The target, a DUF2059 domain-containing protein from Methylosinus, posed the problem of covering a long, greasy surface spread over several helices. Methionines, leucines and isoleucines made up much of the site, offering few directional bonds, and charged residues clustered at one end. All structures and binding effects described here were predicted by computation, with no experimental measurement behind them.

Target sequence: MRAFHREDCMRLFFASFAVLLTLCGAPARADDRGERIAVAKELLVAMHMTDTAKQMLPALMEQIKSLLGTQNPKLEKDLAEISRRMQTKFIASLDELTDQMAAIYADNFSVAELRDVLSFYKSPTGSKLAVKMGQLAKSGMEIGKAWGVRVGESLQTDLKSELRKRGYSI

Starting binder: MSIREIAEAYLEELKQALNAALERAKKTGSPADVKEAMKNLVQYVFNREVLTELLKKIDEDEQ

Folding the sequences together gives this model.
């Protein structure tokens, strides 16, 4: 058993994000990268990117609770405490996520393309979409929660059947 | 399966969804697809961190 500590959790967050950056990062002209990053940061603000990530967290916590079907009071208490602590850490890290997302956009778009997308999200329709993104994300997380519950129940049913075949009492 | 096996199966499914979203974002490069990949990343990383810590707690309590 390996002890986790704070740096290991942050390394896991950054390692996962680094995979995203690697897969999404394409070579871009280095001589205008600073301008591309600046426009990308404006775009992320206009898109309410951190608000979307923050709004997902309550549904994600409920998905985990539903997956485990917590009938053990100690397990339920431990899960709630861990989830709350992880939510706090995640919110504290959102500025770092935003900076890294800006780099992804900067590596995938020209300055002109970033300005076109920024102009869209500043337009009345784009602004409405940016406001609705949180609501749409919540609806999508509810769909994902329902999907996660169905998959978890199917896996639990299959596990119970397999354990019964092997003589375990369920 | 144990709680560990249930958690690992769920994380594997989320990882596959994340990889698909990342491949789409890499292929298209569109801001909407990158945002969707971000949402899948948030879902995967948050679940992984919570479940990993829970399993550690369970193991420690068995010690």

The binder, a 63-residue minibinder, made most of its contacts through its second helix. Its V34 and M38 lay near target M101, I104 and Y105, its V42, F46 and V50 covered the hydrophobic middle, and its E53 and D61 formed salt bridges with target R85 and K74. Each mutant was built on and compared with the reference, meaning the best design so far.

## Mutant 1: E13T and K56F

With E13T and K56F, the binder was predicted to bind more weakly. Neither position had held a steady contact before. The new F56 lay against target R2, outside the main site, while binder M38 lost target M49. That may have been a poor trade, but the substitutions could not be separated, and neither was kept.

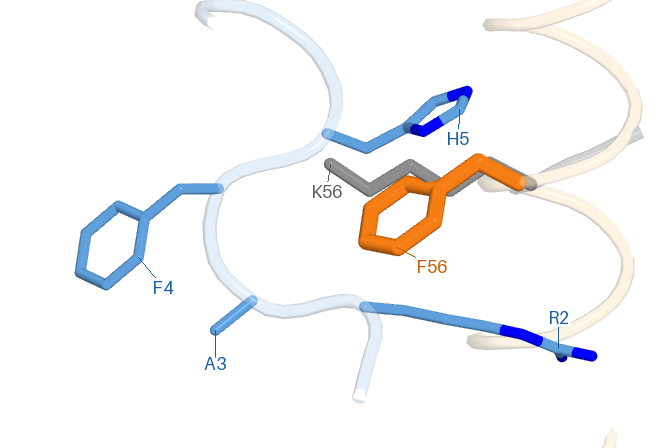
K56F near target R2, A3, F4 and H5, with the old side chain gray, the new one orange and target residues blue. Throughout, dashed lines are the polar contacts of just the one model drawn; the text follows the consensus of the predictions, so the two can differ.

## Mutant 2: I6K and A32L

I6K and A32L together increased predicted affinity. In the first helix, I6 had packed against target L67, whereas K6 only grazed target L67 and L68. In the second, A32 had made no steady contact, and L32 just reached target A137. Such light contacts explained little, though leucine may have extended the nonpolar coverage. Both substitutions entered the reference.

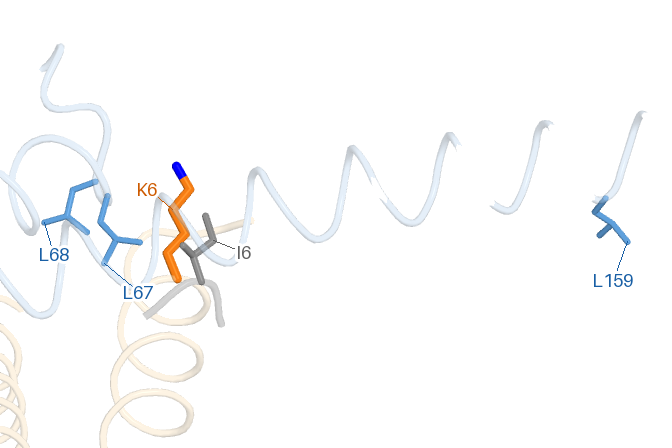
I6K beside target L67, L68 and L159.

## Mutant 3: L18W and R48A

Combining L18W with R48A left predicted affinity about the same. Neither position engaged the target steadily, before or after. Binder E49 gained a salt bridge with target K89 to no evident benefit, and the reference stood.

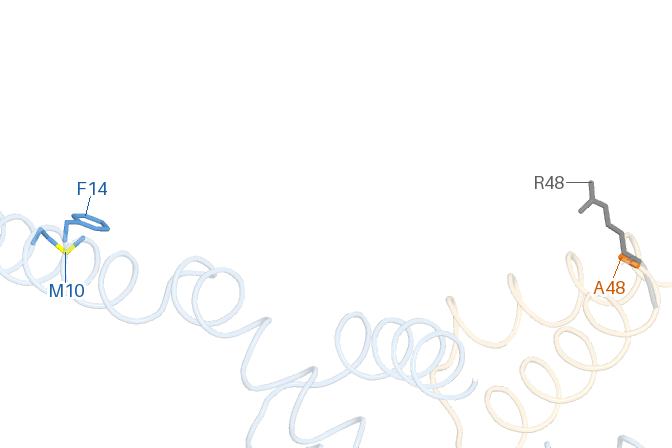
R48A with target M10 and F14.

## Mutant 4: L18W and V34A

The mutant carrying L18W and V34A was predicted to bind worse. W18 again made no steady contact. V34 had packed against target I104 and Y105, but alanine reached only Y105. Since L18W had been tolerated in the previous mutant, the smaller side chain at 34 was the likelier cause, probably by leaving a hydrophobic patch underfilled. The pair was dropped.

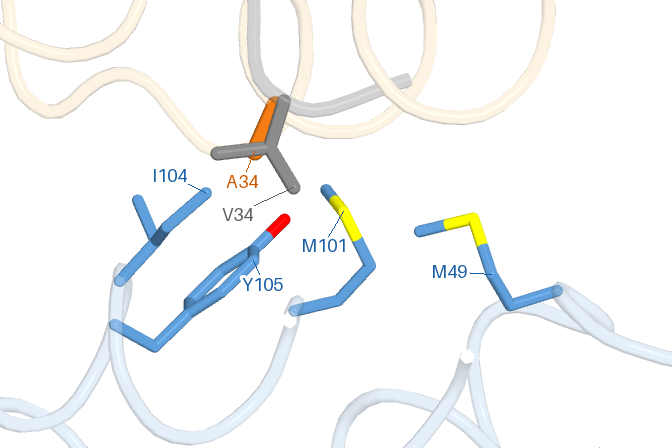
V34A among target M49, M101, I104 and Y105.

## Mutant 5: M38Y and E49M

M38Y and E49M gave a binder predicted to bind more tightly. Binder M38 had touched target M49, T52, A53 and M101. Tyrosine gave up T52, kept the others, and both packed against and hydrogen-bonded to target T98. At binder position 49, glutamate had rested on target M86, and methionine spread further, onto target K89 and F90.

Both changes made chemical sense: tyrosine supplied a broad ring with a hydroxyl for the threonine, and methionine removed a charge from a largely nonpolar patch. Binder L22 and L41 also gained target M101, although binder F46 lost target I64. Neither substitution could take sole credit, and both were carried forward.

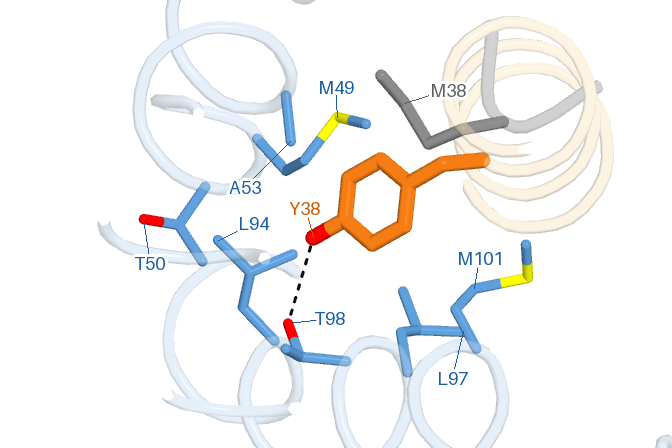
M38Y surrounded by target M49, A53, L97, T98 and M101.

## Mutant 6: A9G and L18W

A9G with L18W made no appreciable difference to predicted binding. Both first-helix positions stayed out of steady contact. Binder L22 and A25 lost target M101 and I104, respectively, at no evident cost, and the reference was retained.

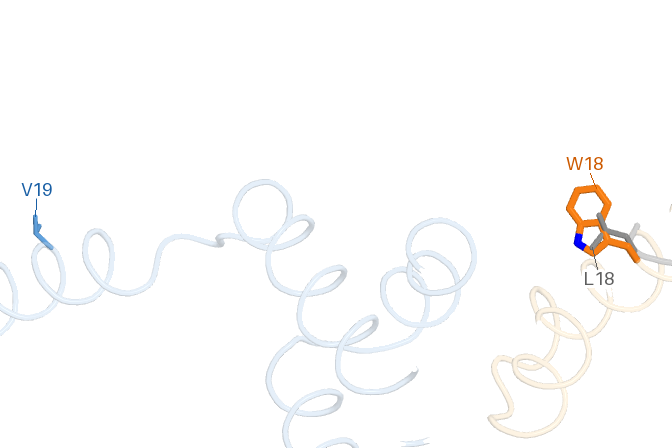
L18W with target V19.

## Mutant 7: K39R and K56E

After K39R and K56E, predicted affinity was essentially unchanged. K39 had lain across target T52 and M56, and arginine kept only M56, presumably packing through its aliphatic stem as lysine had. Binder position 56 had no steady partner with either charge. Neither substitution was adopted.

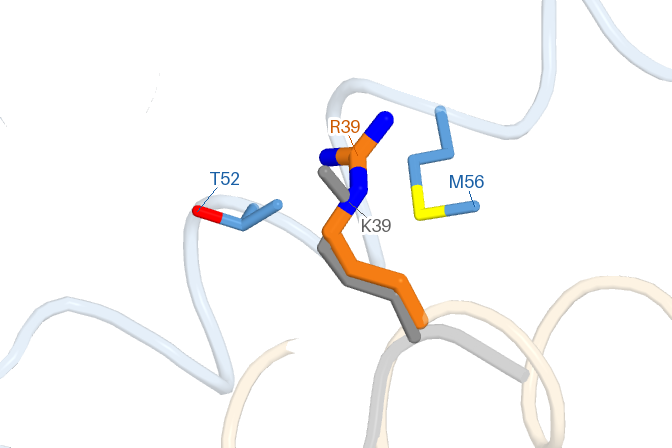
K39R beside target T52 and M56.

## Mutant 8: L14W and F46Y

L14W and F46Y were computed to be roughly neutral. Position 14 remained off the interface. F46 had nestled among target L57, L60, M61, M86, Q87 and F90, and tyrosine kept all but M61 while hydrogen-bonding to the backbone of target S83. That bond may merely have repaid the cost of burying a hydroxyl. The reference kept its phenylalanine and leucine.

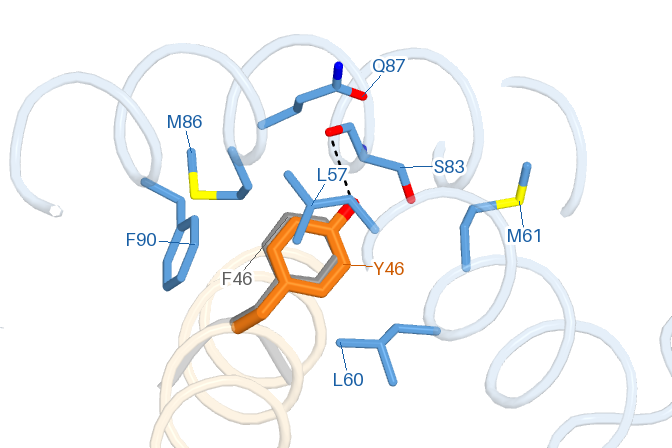
F46Y among target L57, L60, M61, S83, M86, Q87 and F90.

## Mutant 9: L18I and M49R

Predicted affinity decreased with L18I and M49R. I18 picked up target F13, outside the main site. At binder position 49, arginine kept target M86 and hydrogen-bonded to target S93, but lost methionine's packing on target K89 and F90. Together with the earlier glutamate, this suggested that an uncharged side chain suited the spot better than either charge, though L18I may have contributed. The mutant was set aside.

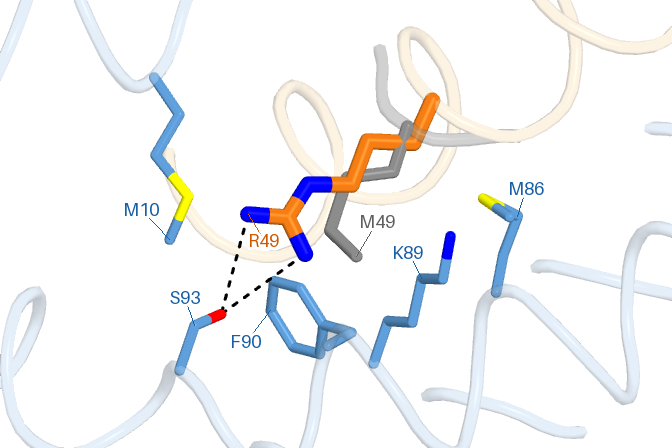
M49R near target M86, K89, F90 and S93.

## Mutant 10: I3D and S30H

The I3D and S30H mutant was predicted to bind about as well as the reference, which stayed in place. Aspartate lay against target L68, where isoleucine had packed against target L75. In the binder's loop, histidine lost serine's faint contact with target Y105. These peripheral contacts apparently carried little weight.

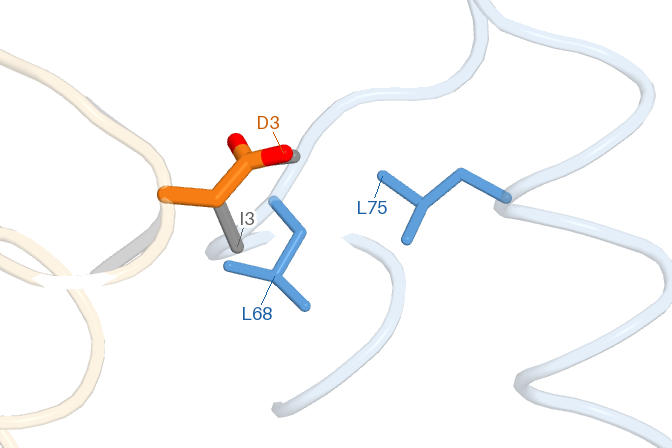
I3D beside target L68 and L75.

## Mutant 11: L32Y and L54M

L32Y together with L54M scarcely moved predicted affinity. Y32 covered target M133 and A137, as L32 did in the current reference. M54 preserved leucine's contacts with target L75, L79 and I82 and added D78. Both positions seemed to accept another large, uncharged side chain, and both leucines stayed.

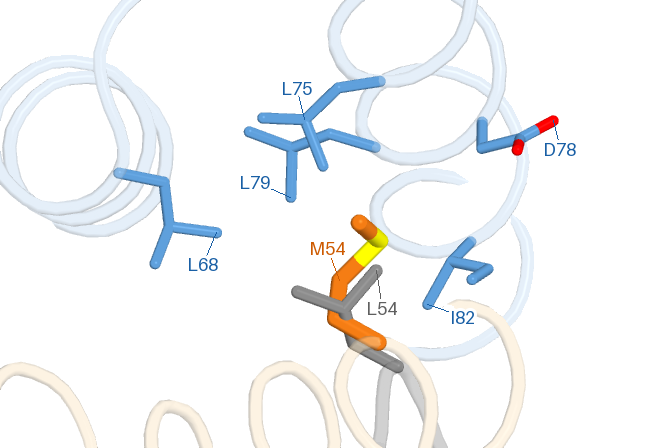
L54M among target L68, L75, D78, L79 and I82.

## Mutant 12: E12L and V34M

With E12L and V34M, the binder was no more or less likely to bind, by the model. Position 12 had no steady contact either way. V34 by now touched only target Y105, while methionine also reached target F109 and V117 and made a backbone hydrogen bond with Y105. Losses elsewhere, including binder Y38's packing on target T98, may have offset this. The pair was not kept.

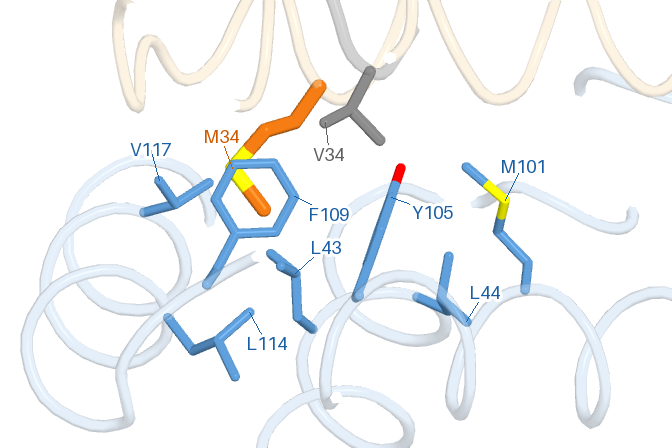
V34M near target Y105, F109 and V117.

## Mutant 13: E13Q and Y38H

E13Q and Y38H were computed to be unfavorable. Position 13 stayed clear of the target. Histidine at 38 kept target M49 but lost tyrosine's packing on target A53, T98 and M101, along with the T98 hydrogen bond. The binder shifted, and H38 instead met target M47 and T52 and made a backbone hydrogen bond with target Y105. The shorter, more polar ring probably could not fill tyrosine's place, and the reference held.

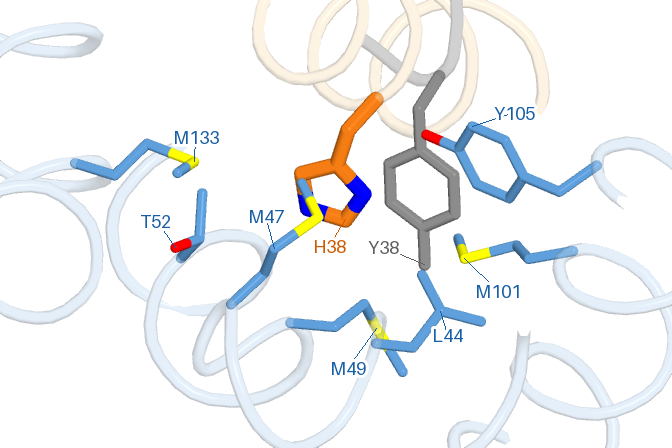
Y38H with target M47, M49, T52, M101 and Y105.

## Mutant 14: E13I and Q16S

Predicted binding stayed level with E13I and Q16S. Neither position touched the target steadily in either form, so this part of the first helix seemed to contribute little directly. Neither was carried forward.

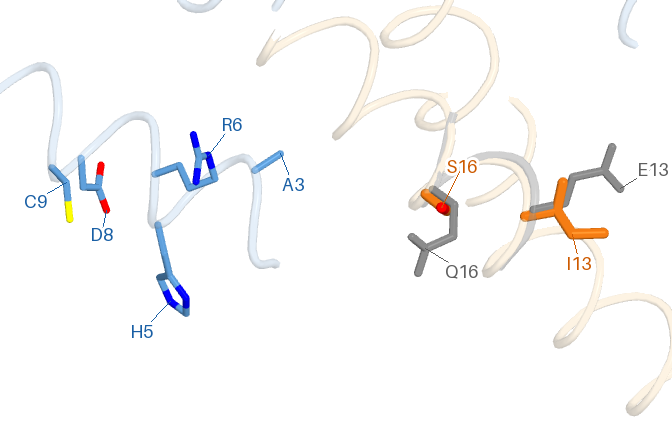
E13I and Q16S with target A3, H5, R6, D8 and C9.

## Mutant 15: E12A and L14F

E12A and L14F had little effect on predicted affinity and were not retained. Old and new side chains alike lacked steady contacts. Binder Q43 lost its hydrogen bond to target Q63, which hinted that this bond was dispensable.

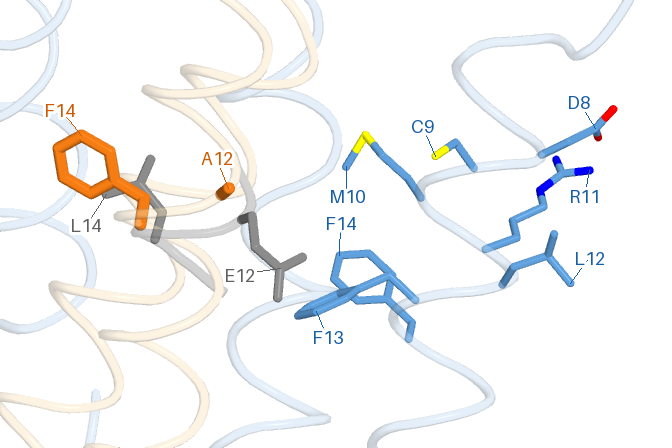
E12A and L14F with target residues D8 through F14.

## Mutant 16: L22Y and L54Y

The double substitution L22Y and L54Y was predicted to bind much like the reference. Y22 exchanged leucine's contact with target M101 for I104. Y54 kept target L79 and I82 but swapped L75 for L68. Each ring traded one nonpolar partner for another, plausibly an even exchange, and the reference was unchanged.

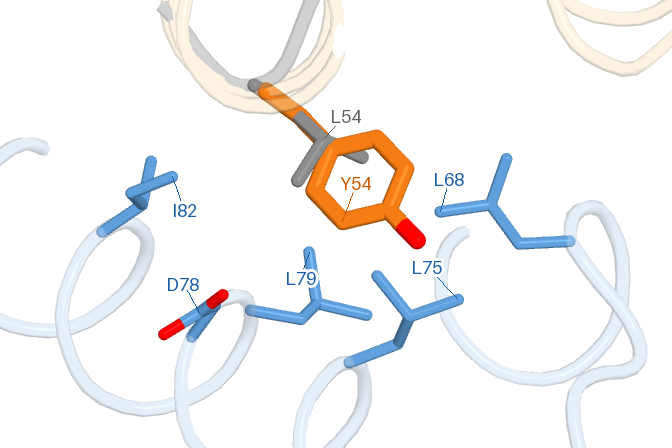
L54Y among target L68, L75, D78, L79 and I82.

## Mutant 17: A37K and E53F

A37K with E53F was predicted to bind far more weakly. A37 had brushed target M101, and lysine brushed target I104 instead. E53 had packed against target I82 and formed a salt bridge with target R85, whereas phenylalanine lost both and lay on target M86. Binder L22, A25 and L32 also lost contacts. The broken ion pair, a bulky charge beside a hydrophobic patch, or both could have been responsible. The mutant was discarded.

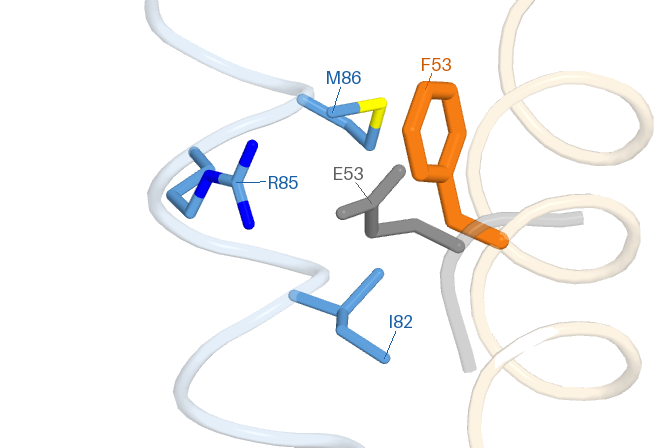
E53F beside target I82, R85 and M86.

## Mutant 18: E13P and V34I

E13P and V34I left predicted affinity close to that of the reference. Position 13 made no steady contact, and even proline, usually disruptive in a helix, seemed tolerated. Isoleucine at 34 kept target Y105 and added I104, but as with methionine, the extra reach brought no evident gain. Neither was adopted.

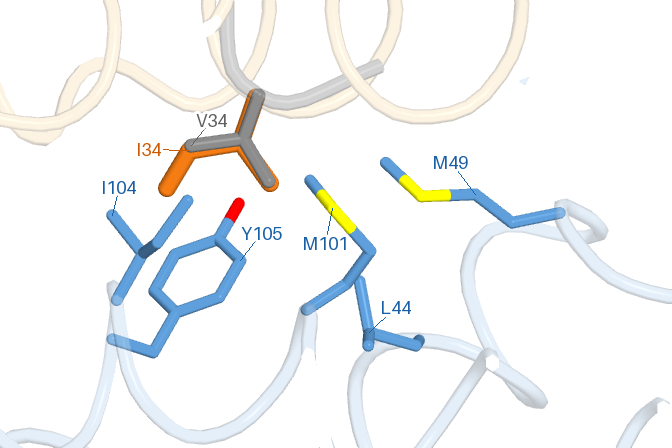
V34I among target L44, M49, M101, I104 and Y105.

## What the predictions favored

The best design was mutant 5, carrying I6K, A32L, M38Y and E49M. It was predicted to bind far better than the starting binder, with a confidently modelled interface.

Final binder: MSIREKAEAYLEELKQALNAALERAKKTGSPLDVKEAYKNLVQYVFNRMVLTELLKKIDEDEQ

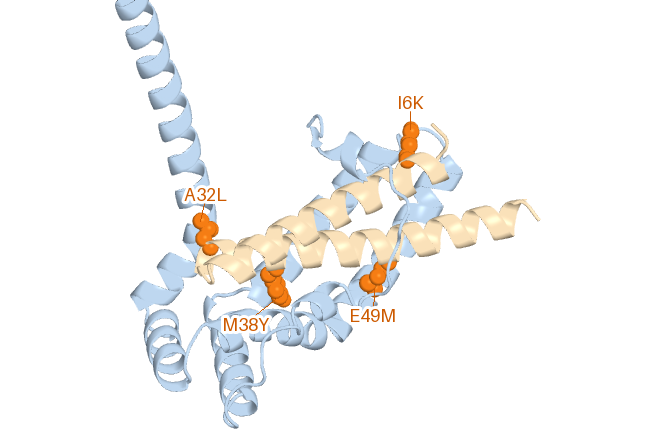
The whole final complex, with the target pale blue, the binder pale orange and side chains that differ from the start as orange spheres.

The predictions favored a continuous hydrophobic face along the binder's second helix. At its center, position 46 suited phenylalanine or tyrosine, flanked by valines at 42, 45 and 50 that were never varied. The favored design had tyrosine at 38, packing on target M101 and hydrogen-bonding to T98, and methionine at 49, covering target M86 and F90. Position 34 appeared to need a nonpolar side chain at least as large as valine against target Y105, while 32 and 54 accepted leucine or other large, uncharged residues. At the charged end, the predictions favored keeping E53 opposite target R85.

They argued against alanine at 34, histidine at 38, a charge at 49, and especially lysine at 37 combined with phenylalanine at 53, although each of these lessons came from paired substitutions. Adding bulk to first-helix positions without steady target contacts brought no predicted benefit.